User: The site on this target mixes two chemistries. Exposed strands carry the basic side chains Arg29, Lys89, Arg109 and Arg151 and the acids Glu65 and Asp133, with greasy Ala90, Leu110 and Val131 among them. A binder has to cover the greasy parts without stranding charges. The target is a putative auto-transporter adhesin head GIN domain-containing protein from Nonlabens, perhaps one domain of it, and the binder is an 89-residue three-helix minibinder.
Target sequence: MKKIILIACLAIAGTINAQVSKDLNRFNRIKIDSNAQIEVHLSQTSKIQFSGSEDQLDQYIISNEVGTLELRTSNDKDSRYRIYTNDLKALQIEGNAIVTFKGFDTLDRLSIKTSKDALVDLGSIVVTNLVVDKDKDSTVRVAAASGATYRIDGKDTESI
Starting design: QEFFLTFDASSSKGSARARSLSRAFNRLFRVLRRYERRISALEAEGDEEAAREARRLERRYDILYPILDRLFDQLLERRIASASSSSSQ

Predicted complex (target, then binder):
């Protein structure tokens, strides 16, 4: 019987800050069913980063087809995702996700639909036309919009 | 399919024009999704004939996608216009 010498590679996994990354098809529409914290970054590439396993990320990407990214996560509110895209026209949130933005200076037209206690913080982005369809308990923060149209709990409100 | 396909249909005051645009958007979205799935399947086969067919479908996709994008913009423009009319009570 031949002896098999097994060299055990001790992989010391840096599990605390390990990030997985996945390249995506180009998109400018995002649907999120999540309670996580999500940063949307301006980038020439389309990708997503997650501090977890690749198998989990593959489960959470419901679809990435026809200019649209759909995420549905089972993570709690402490999970963090970074989504990279060169443009955004629509953001729909089904859950209590917190969505923030990095690198965008301006957006032409943006449609936001939120539910529950979601928070969308546009920060200092200048939006030419903002359309918001929200539940009363969710929040959309915008510092500067040339025109903003709100529907709250299905009822139209005056433009701001 | 129910993500952005119902966006304008949830409008409380959908017009015939808005409903027609929504149906056109939804129809084209489904066509493009079929193309994208077919392209992926052909690329997974890995042979030269499949690659040629995939490139043919990609050219068709690239012609149609800007139309979808414009239909979405038109749906947004109508939502903005509708809200302005409603607020002028």
How far can the outcomes be trusted?

Advisor: Structures and binding effects alike are computed; they are plausible, but nothing here has been measured. Each variant is compared with the current lead, which at first is the starting design.

User: Start with L76F. Leu76 sits on the binder's third helix, against the target's Arg109 and Ser111. What does a larger aromatic side chain do there?

Advisor: Predicted affinity rises, and L76F becomes the current lead. Phe76 still touches Arg109 and Ser111, and now also reaches Leu110, Asn129 and Val131. The likely reason is size: the bigger ring covers more of the greasy surface than leucine does. Elsewhere the binder's Arg79 gains a salt bridge with the target's Asp133, while Asp73 loses its own with Lys89.

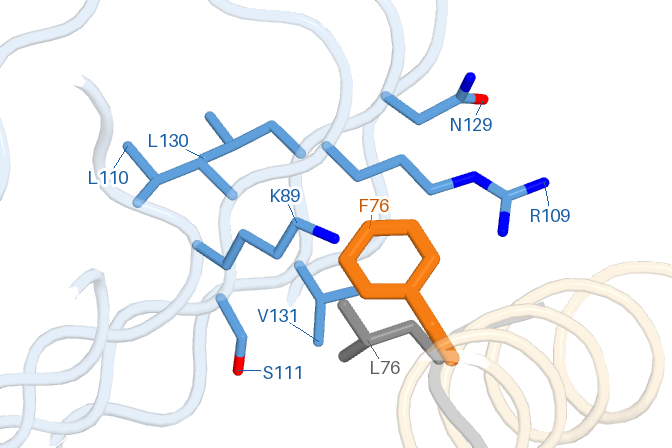
L76F in close-up, with the old side chain gray, the new one orange and the target's residues, including Arg109, Leu110, Ser111 and Val131, in blue. Throughout, dashed lines are the polar contacts of just the one model drawn; the text counts only contacts that most of the models share.

User: Next, F29I on the second helix. Phe29 lies against the target's Val66 and Thr68. Does a branched, non-aromatic side chain serve as well?

Advisor: Predicted binding is essentially unchanged, so Phe29 stays. Ile29 keeps Val66 but loses Thr68. Isoleucine is still greasy, which probably suits Val66 well enough. Away from the change, the binder's Arg33 gains a salt bridge with Glu65 and Arg79 loses the one with Asp133.

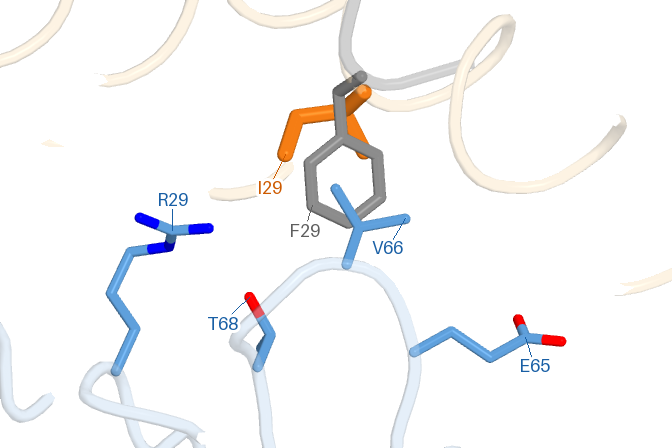
F29I in close-up, with the target's Arg29, Glu65, Val66 and Thr68.

User: Back to position 76, with F76R. That puts a long, positively charged side chain where Phe76 now meets Arg109, Leu110, Ser111, Asn129 and Val131. What happens?

Advisor: Predicted binding is far weaker, and the current lead keeps Phe76. The model no longer places this variant reliably on the target, so there are no new contacts to read. A plausible reason is that arginine brings a charge to a greasy patch and sets it near the target's own Arg109.

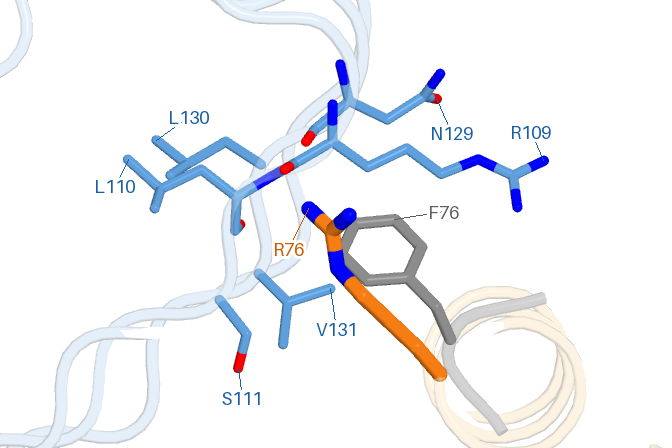
F76R laid onto the earlier design's pose, with the target's Arg109, Leu110, Ser111, Asn129, Leu130 and Val131.

User: What about F4L? Phe4 is at the start of the first helix, resting against the target's Arg29 and Ala90.

Advisor: Predicted affinity stays level, and Phe4 is kept. Leu4 gives up both neighbours and makes only a slight contact with Gln92. The ring's contacts here seem to add little to the prediction, though the model doesn't show what makes up for them.

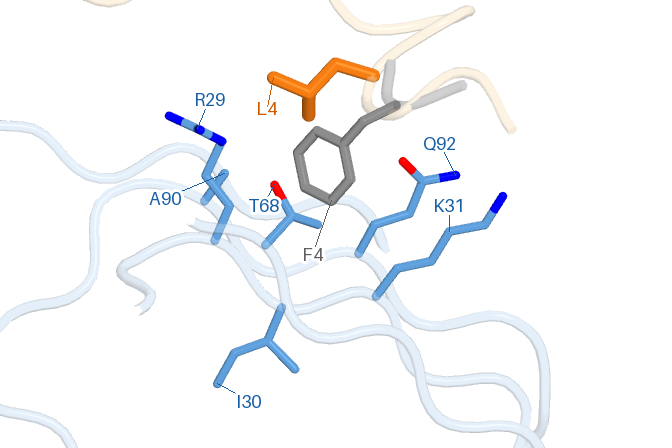
F4L in close-up, with the target's Arg29, Ile30, Lys31, Thr68, Ala90 and Gln92.

User: Then E36A. Glu36, on the second helix, lies against the target's Glu65, and its side chain hydrogen-bonds to the backbone of Val66. Does trimming it to alanine matter?

Advisor: Predicted binding barely moves, so the current lead stands. Ala36 loses the hydrogen bond and keeps only a faint contact with Glu65. One possible reason is that the lost bond is offset by removing an acid from beside the target's own acid.

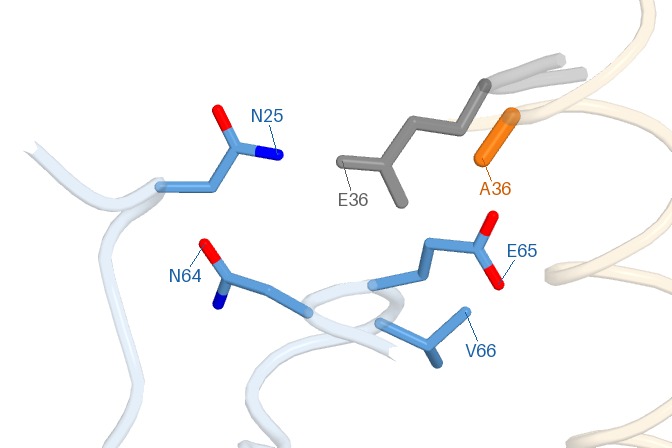
E36A in close-up, with the target's Asn25, Asn64, Glu65 and Val66.

User: Position 4 again, now F4W. Does a larger aromatic side chain beside Arg29 and Ala90 change anything?

Advisor: There is no real shift in predicted affinity, and Phe4 remains. Trp4 keeps Arg29 and Ala90 and adds Ile30 and Thr68. The extra contacts bring no predicted gain, and the contacts alone don't say why.

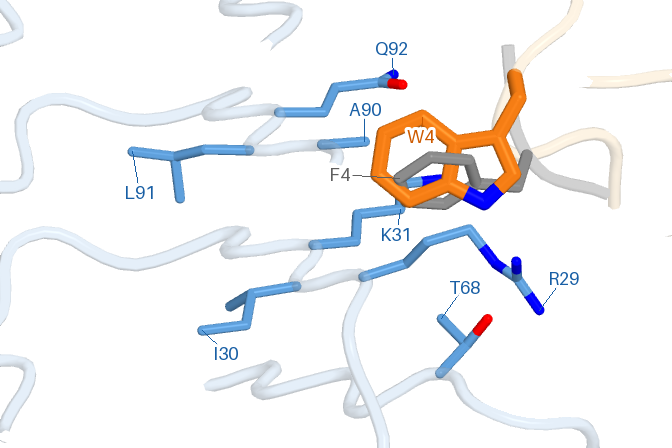
F4W in close-up, with the target's Arg29, Ile30, Lys31, Thr68, Ala90, Leu91 and Gln92.

User: And F76E? This puts an acid at position 76, close to the target's basic Arg109.

Advisor: Predicted binding is much weaker, and Phe76 stays in the current lead. Glu76 keeps only a marginal contact with Ser111, and the whole binder settles in a different pose. Opposite charge to Arg109 doesn't rescue it. As arginine fails here too, the likelier common cause is the loss of a greasy side chain over Leu110 and Val131.

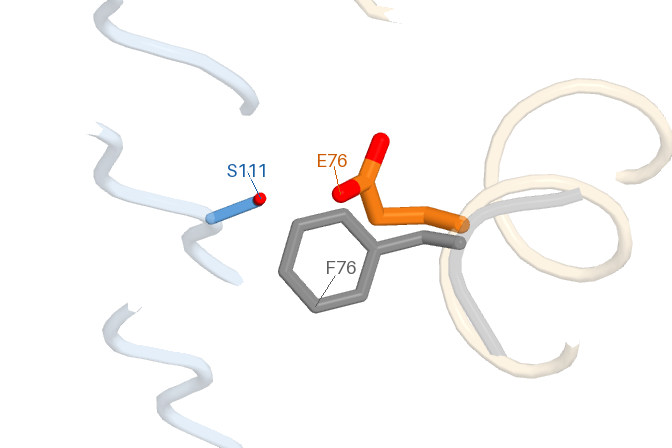
F76E, with the old binder laid onto the new pose and the target's Ser111 drawn.

User: Now R33A. Arg33, on the second helix, lies along the target's Glu65. What if its charge goes?

Advisor: Predicted affinity holds steady, and the current lead is unchanged. Ala33 still touches Glu65, although the binder's nearby Arg37 loses its contact with that residue. The pairing of opposite charges looks favourable on paper, but this arginine appears to contribute little by itself.

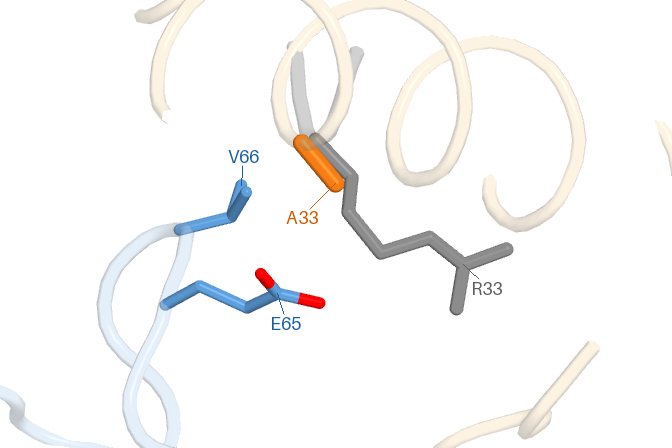
R33A in close-up, with the target's Glu65 and Val66.

User: Try D8L. Asp8, on the first helix, makes only a light contact with the target's Arg151. Would a greasy side chain do more?

Advisor: Not by this prediction: binding strength comes out much the same, and Asp8 is kept. Leu8 trades Arg151 for equally light contacts with Ser111 and Val131. With so little touching before or after, a small effect is unsurprising.

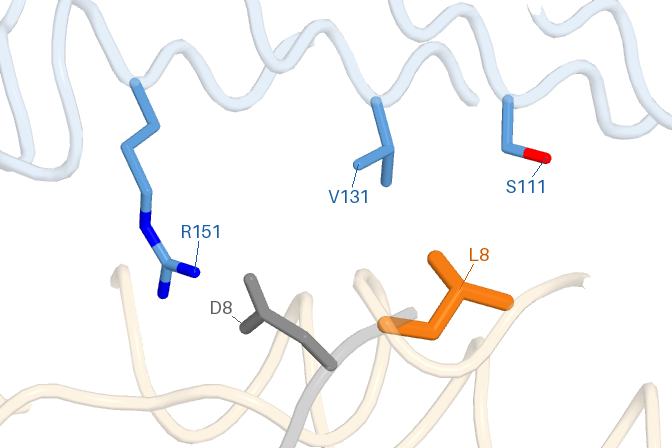
D8L in close-up, with the target's Ser111, Val131 and Arg151.

User: What does D73E do? Asp73, on the third helix, forms a salt bridge with the target's Arg109, and glutamate is the same acid with a longer side chain.

Advisor: It leaves predicted binding about where it was, so Asp73 stays. Glu73 keeps the salt bridge with Arg109 and adds one with Lys89. Exposed salt bridges often give little net gain, because both charges must shed water, and that may be the case here.

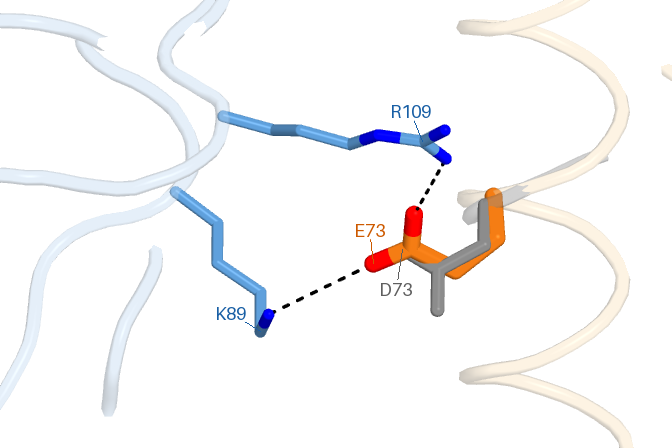
D73E in close-up, with the target's Lys89 and Arg109.

User: Position 4 once more, with F4M. Does a flexible, greasy side chain hold on to Arg29 and Ala90?

Advisor: It doesn't hold them, yet predicted affinity is hardly altered, and Phe4 is kept. Met4 has no lasting contact with the target. Leucine, tryptophan and methionine all come out level with phenylalanine, so this position looks tolerant in this pose.

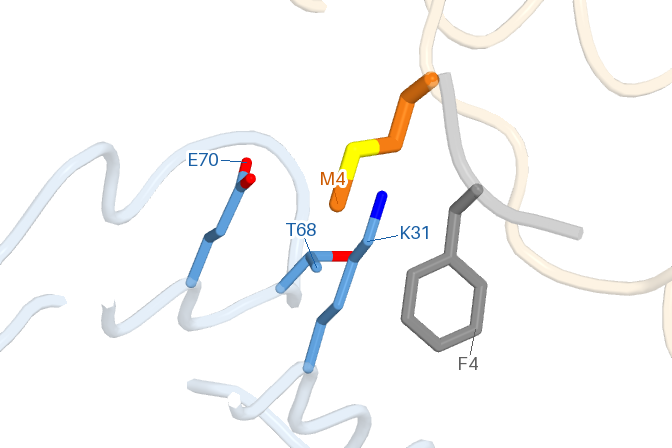
F4M, with the old binder laid onto the new pose and the target's Lys31, Thr68 and Glu70 drawn.

User: And D8K, which reverses the charge beside the target's Arg151?

Advisor: Again there is no clear change in predicted binding, and Asp8 remains. Residue 8 now hydrogen-bonds to Arg151 through its backbone, not through the new side chain. Like charges might be expected to repel here, but the original contact is slight, so there is little to lose.

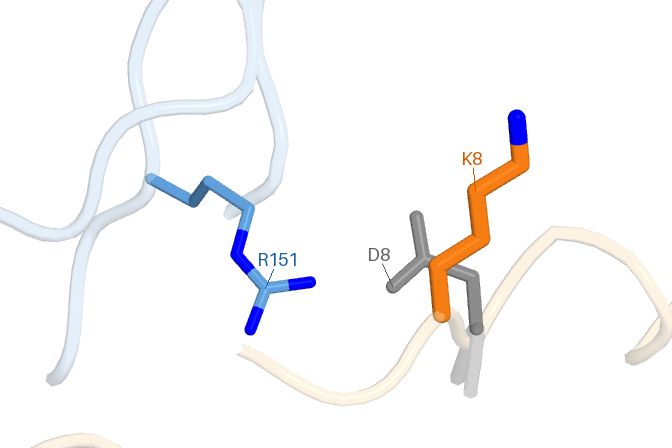
D8K in close-up, with the target's Arg151.

User: Consider F72V. Phe72, on the third helix, covers the target's Arg29, Lys89 and Ala90. Is a smaller greasy side chain enough?

Advisor: Predicted affinity falls, and Phe72 stays. Val72 keeps only a light contact with Arg29 and loses Lys89 and Ala90. Valine is still greasy, so the shortfall is probably one of size: it is too small to cover what the ring covers.

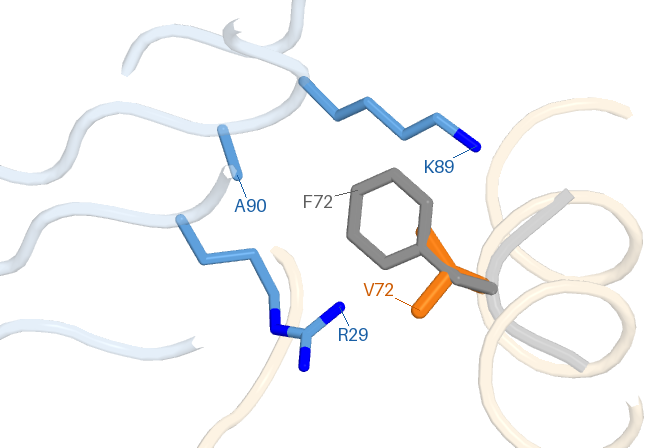
F72V in close-up, with the target's Arg29, Lys89 and Ala90.

User: What of F3Y? Phe3 is in the loop before the first helix, against the target's Thr68, and tyrosine adds a hydroxyl to the ring.

Advisor: Predicted binding is no different to speak of, so Phe3 is retained. Tyr3 leaves Thr68 for slight contacts with Lys31, Glu70 and Gln92. One loose set of contacts replaces another, which may be why little changes.

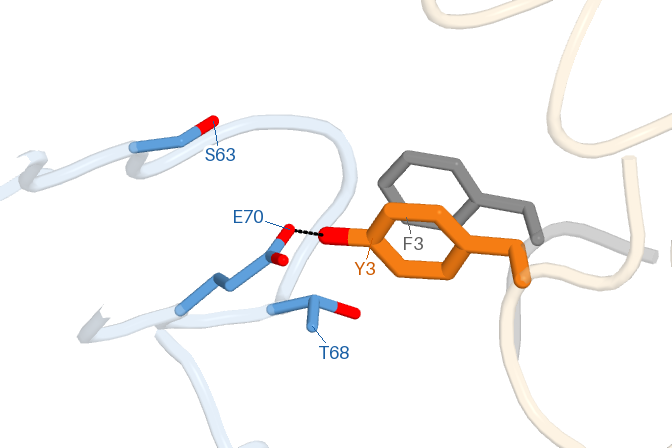
F3Y in close-up, with the target's Ser63, Thr68 and Glu70.

User: Return to position 29, with F29H. Phe29 lies against Val66 and Thr68, and histidine is a smaller, more polar ring. How does it fare?

Advisor: Predicted binding is stronger, and F29H joins L76F in the current lead. His29 keeps Val66 and drops Thr68, just as Ile29 does, so its own contacts don't explain the gain. Other parts of the binder move: Phe3 now reaches Ala90, while Phe4 touches Ser111 and hydrogen-bonds through its backbone to Gln92. Whether those shifts cause the gain is unclear.

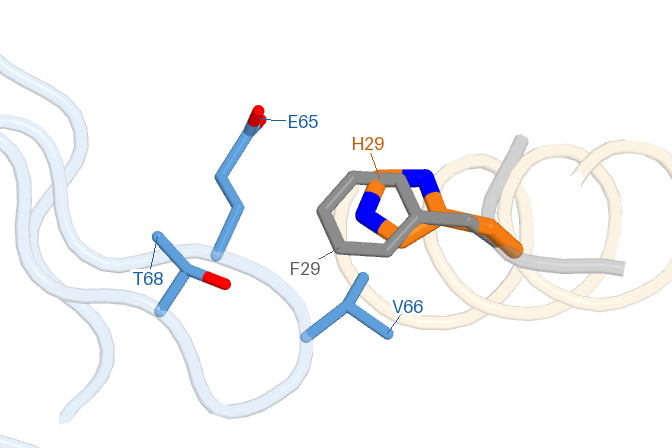
F29H in close-up, with the target's Glu65, Val66 and Thr68.

User: Which design is best overall, and what does it look like?

Advisor: The best is the starting design with L76F + F29H, and it is predicted to bind better than the start.
Final design: QEFFLTFDASSSKGSARARSLSRAFNRLHRVLRRYERRISALEAEGDEEAAREARRLERRYDILYPILDRLFDQLFERRIASASSSSSQ
In its modelled pose, Phe76 spans Arg109, Leu110, Ser111, Asn129, Leu130 and Val131. Phe3 covers Arg29, Ile30, Lys31, Thr68, Ala90 and Gln92, much of the surface that Phe4 covers in the starting design. Phe4 lies instead against Ser111, Ile112, Lys113, Val131 and Asp133.

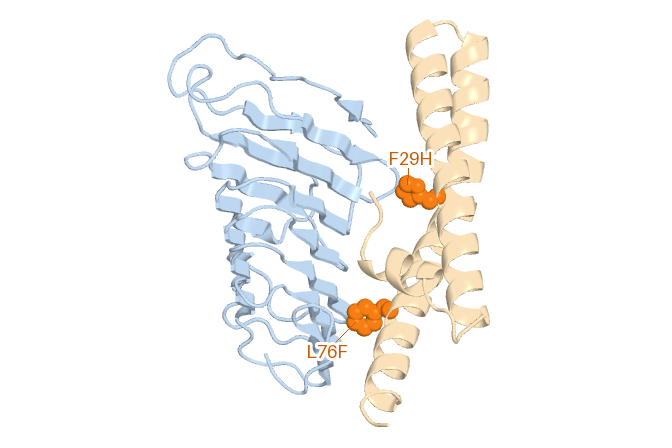
The whole final complex, with the target pale blue, the binder pale orange and the side chains that differ from the start, Phe76 and His29, as orange spheres.

User: So what does this target want from a binder?

Advisor: The predictions favor a large aromatic side chain at position 76, over Leu110 and Val131. Leucine is weaker there, and a charge of either sign is the thing to avoid. They also favor keeping a full-sized ring at position 72, over Arg29 and Ala90, because valine is too small.

Position 29, beside Val66, favors histidine. Phenylalanine and isoleucine come out level with each other below it, and the reason is open.

Other positions look forgiving. Position 4 accepts several greasy side chains and position 3 accepts tyrosine, but those variants precede F29H, which rearranges this end of the binder, so they may behave differently now. At position 8, acidic, basic and greasy side chains all come out alike.

Around the edge, acids at 69, 73 and 77 face the target's Arg29, Lys89 and Arg109, a sensible match of charge. Only 73 is tested, and lengthening its acid adds nothing clear. Arg33 and Glu36, near Glu65, can each become alanine with little predicted cost, though the two changes are never tried together. The predictions favor securing the greasy contacts at 76 and 72 before adding charge pairs at the rim.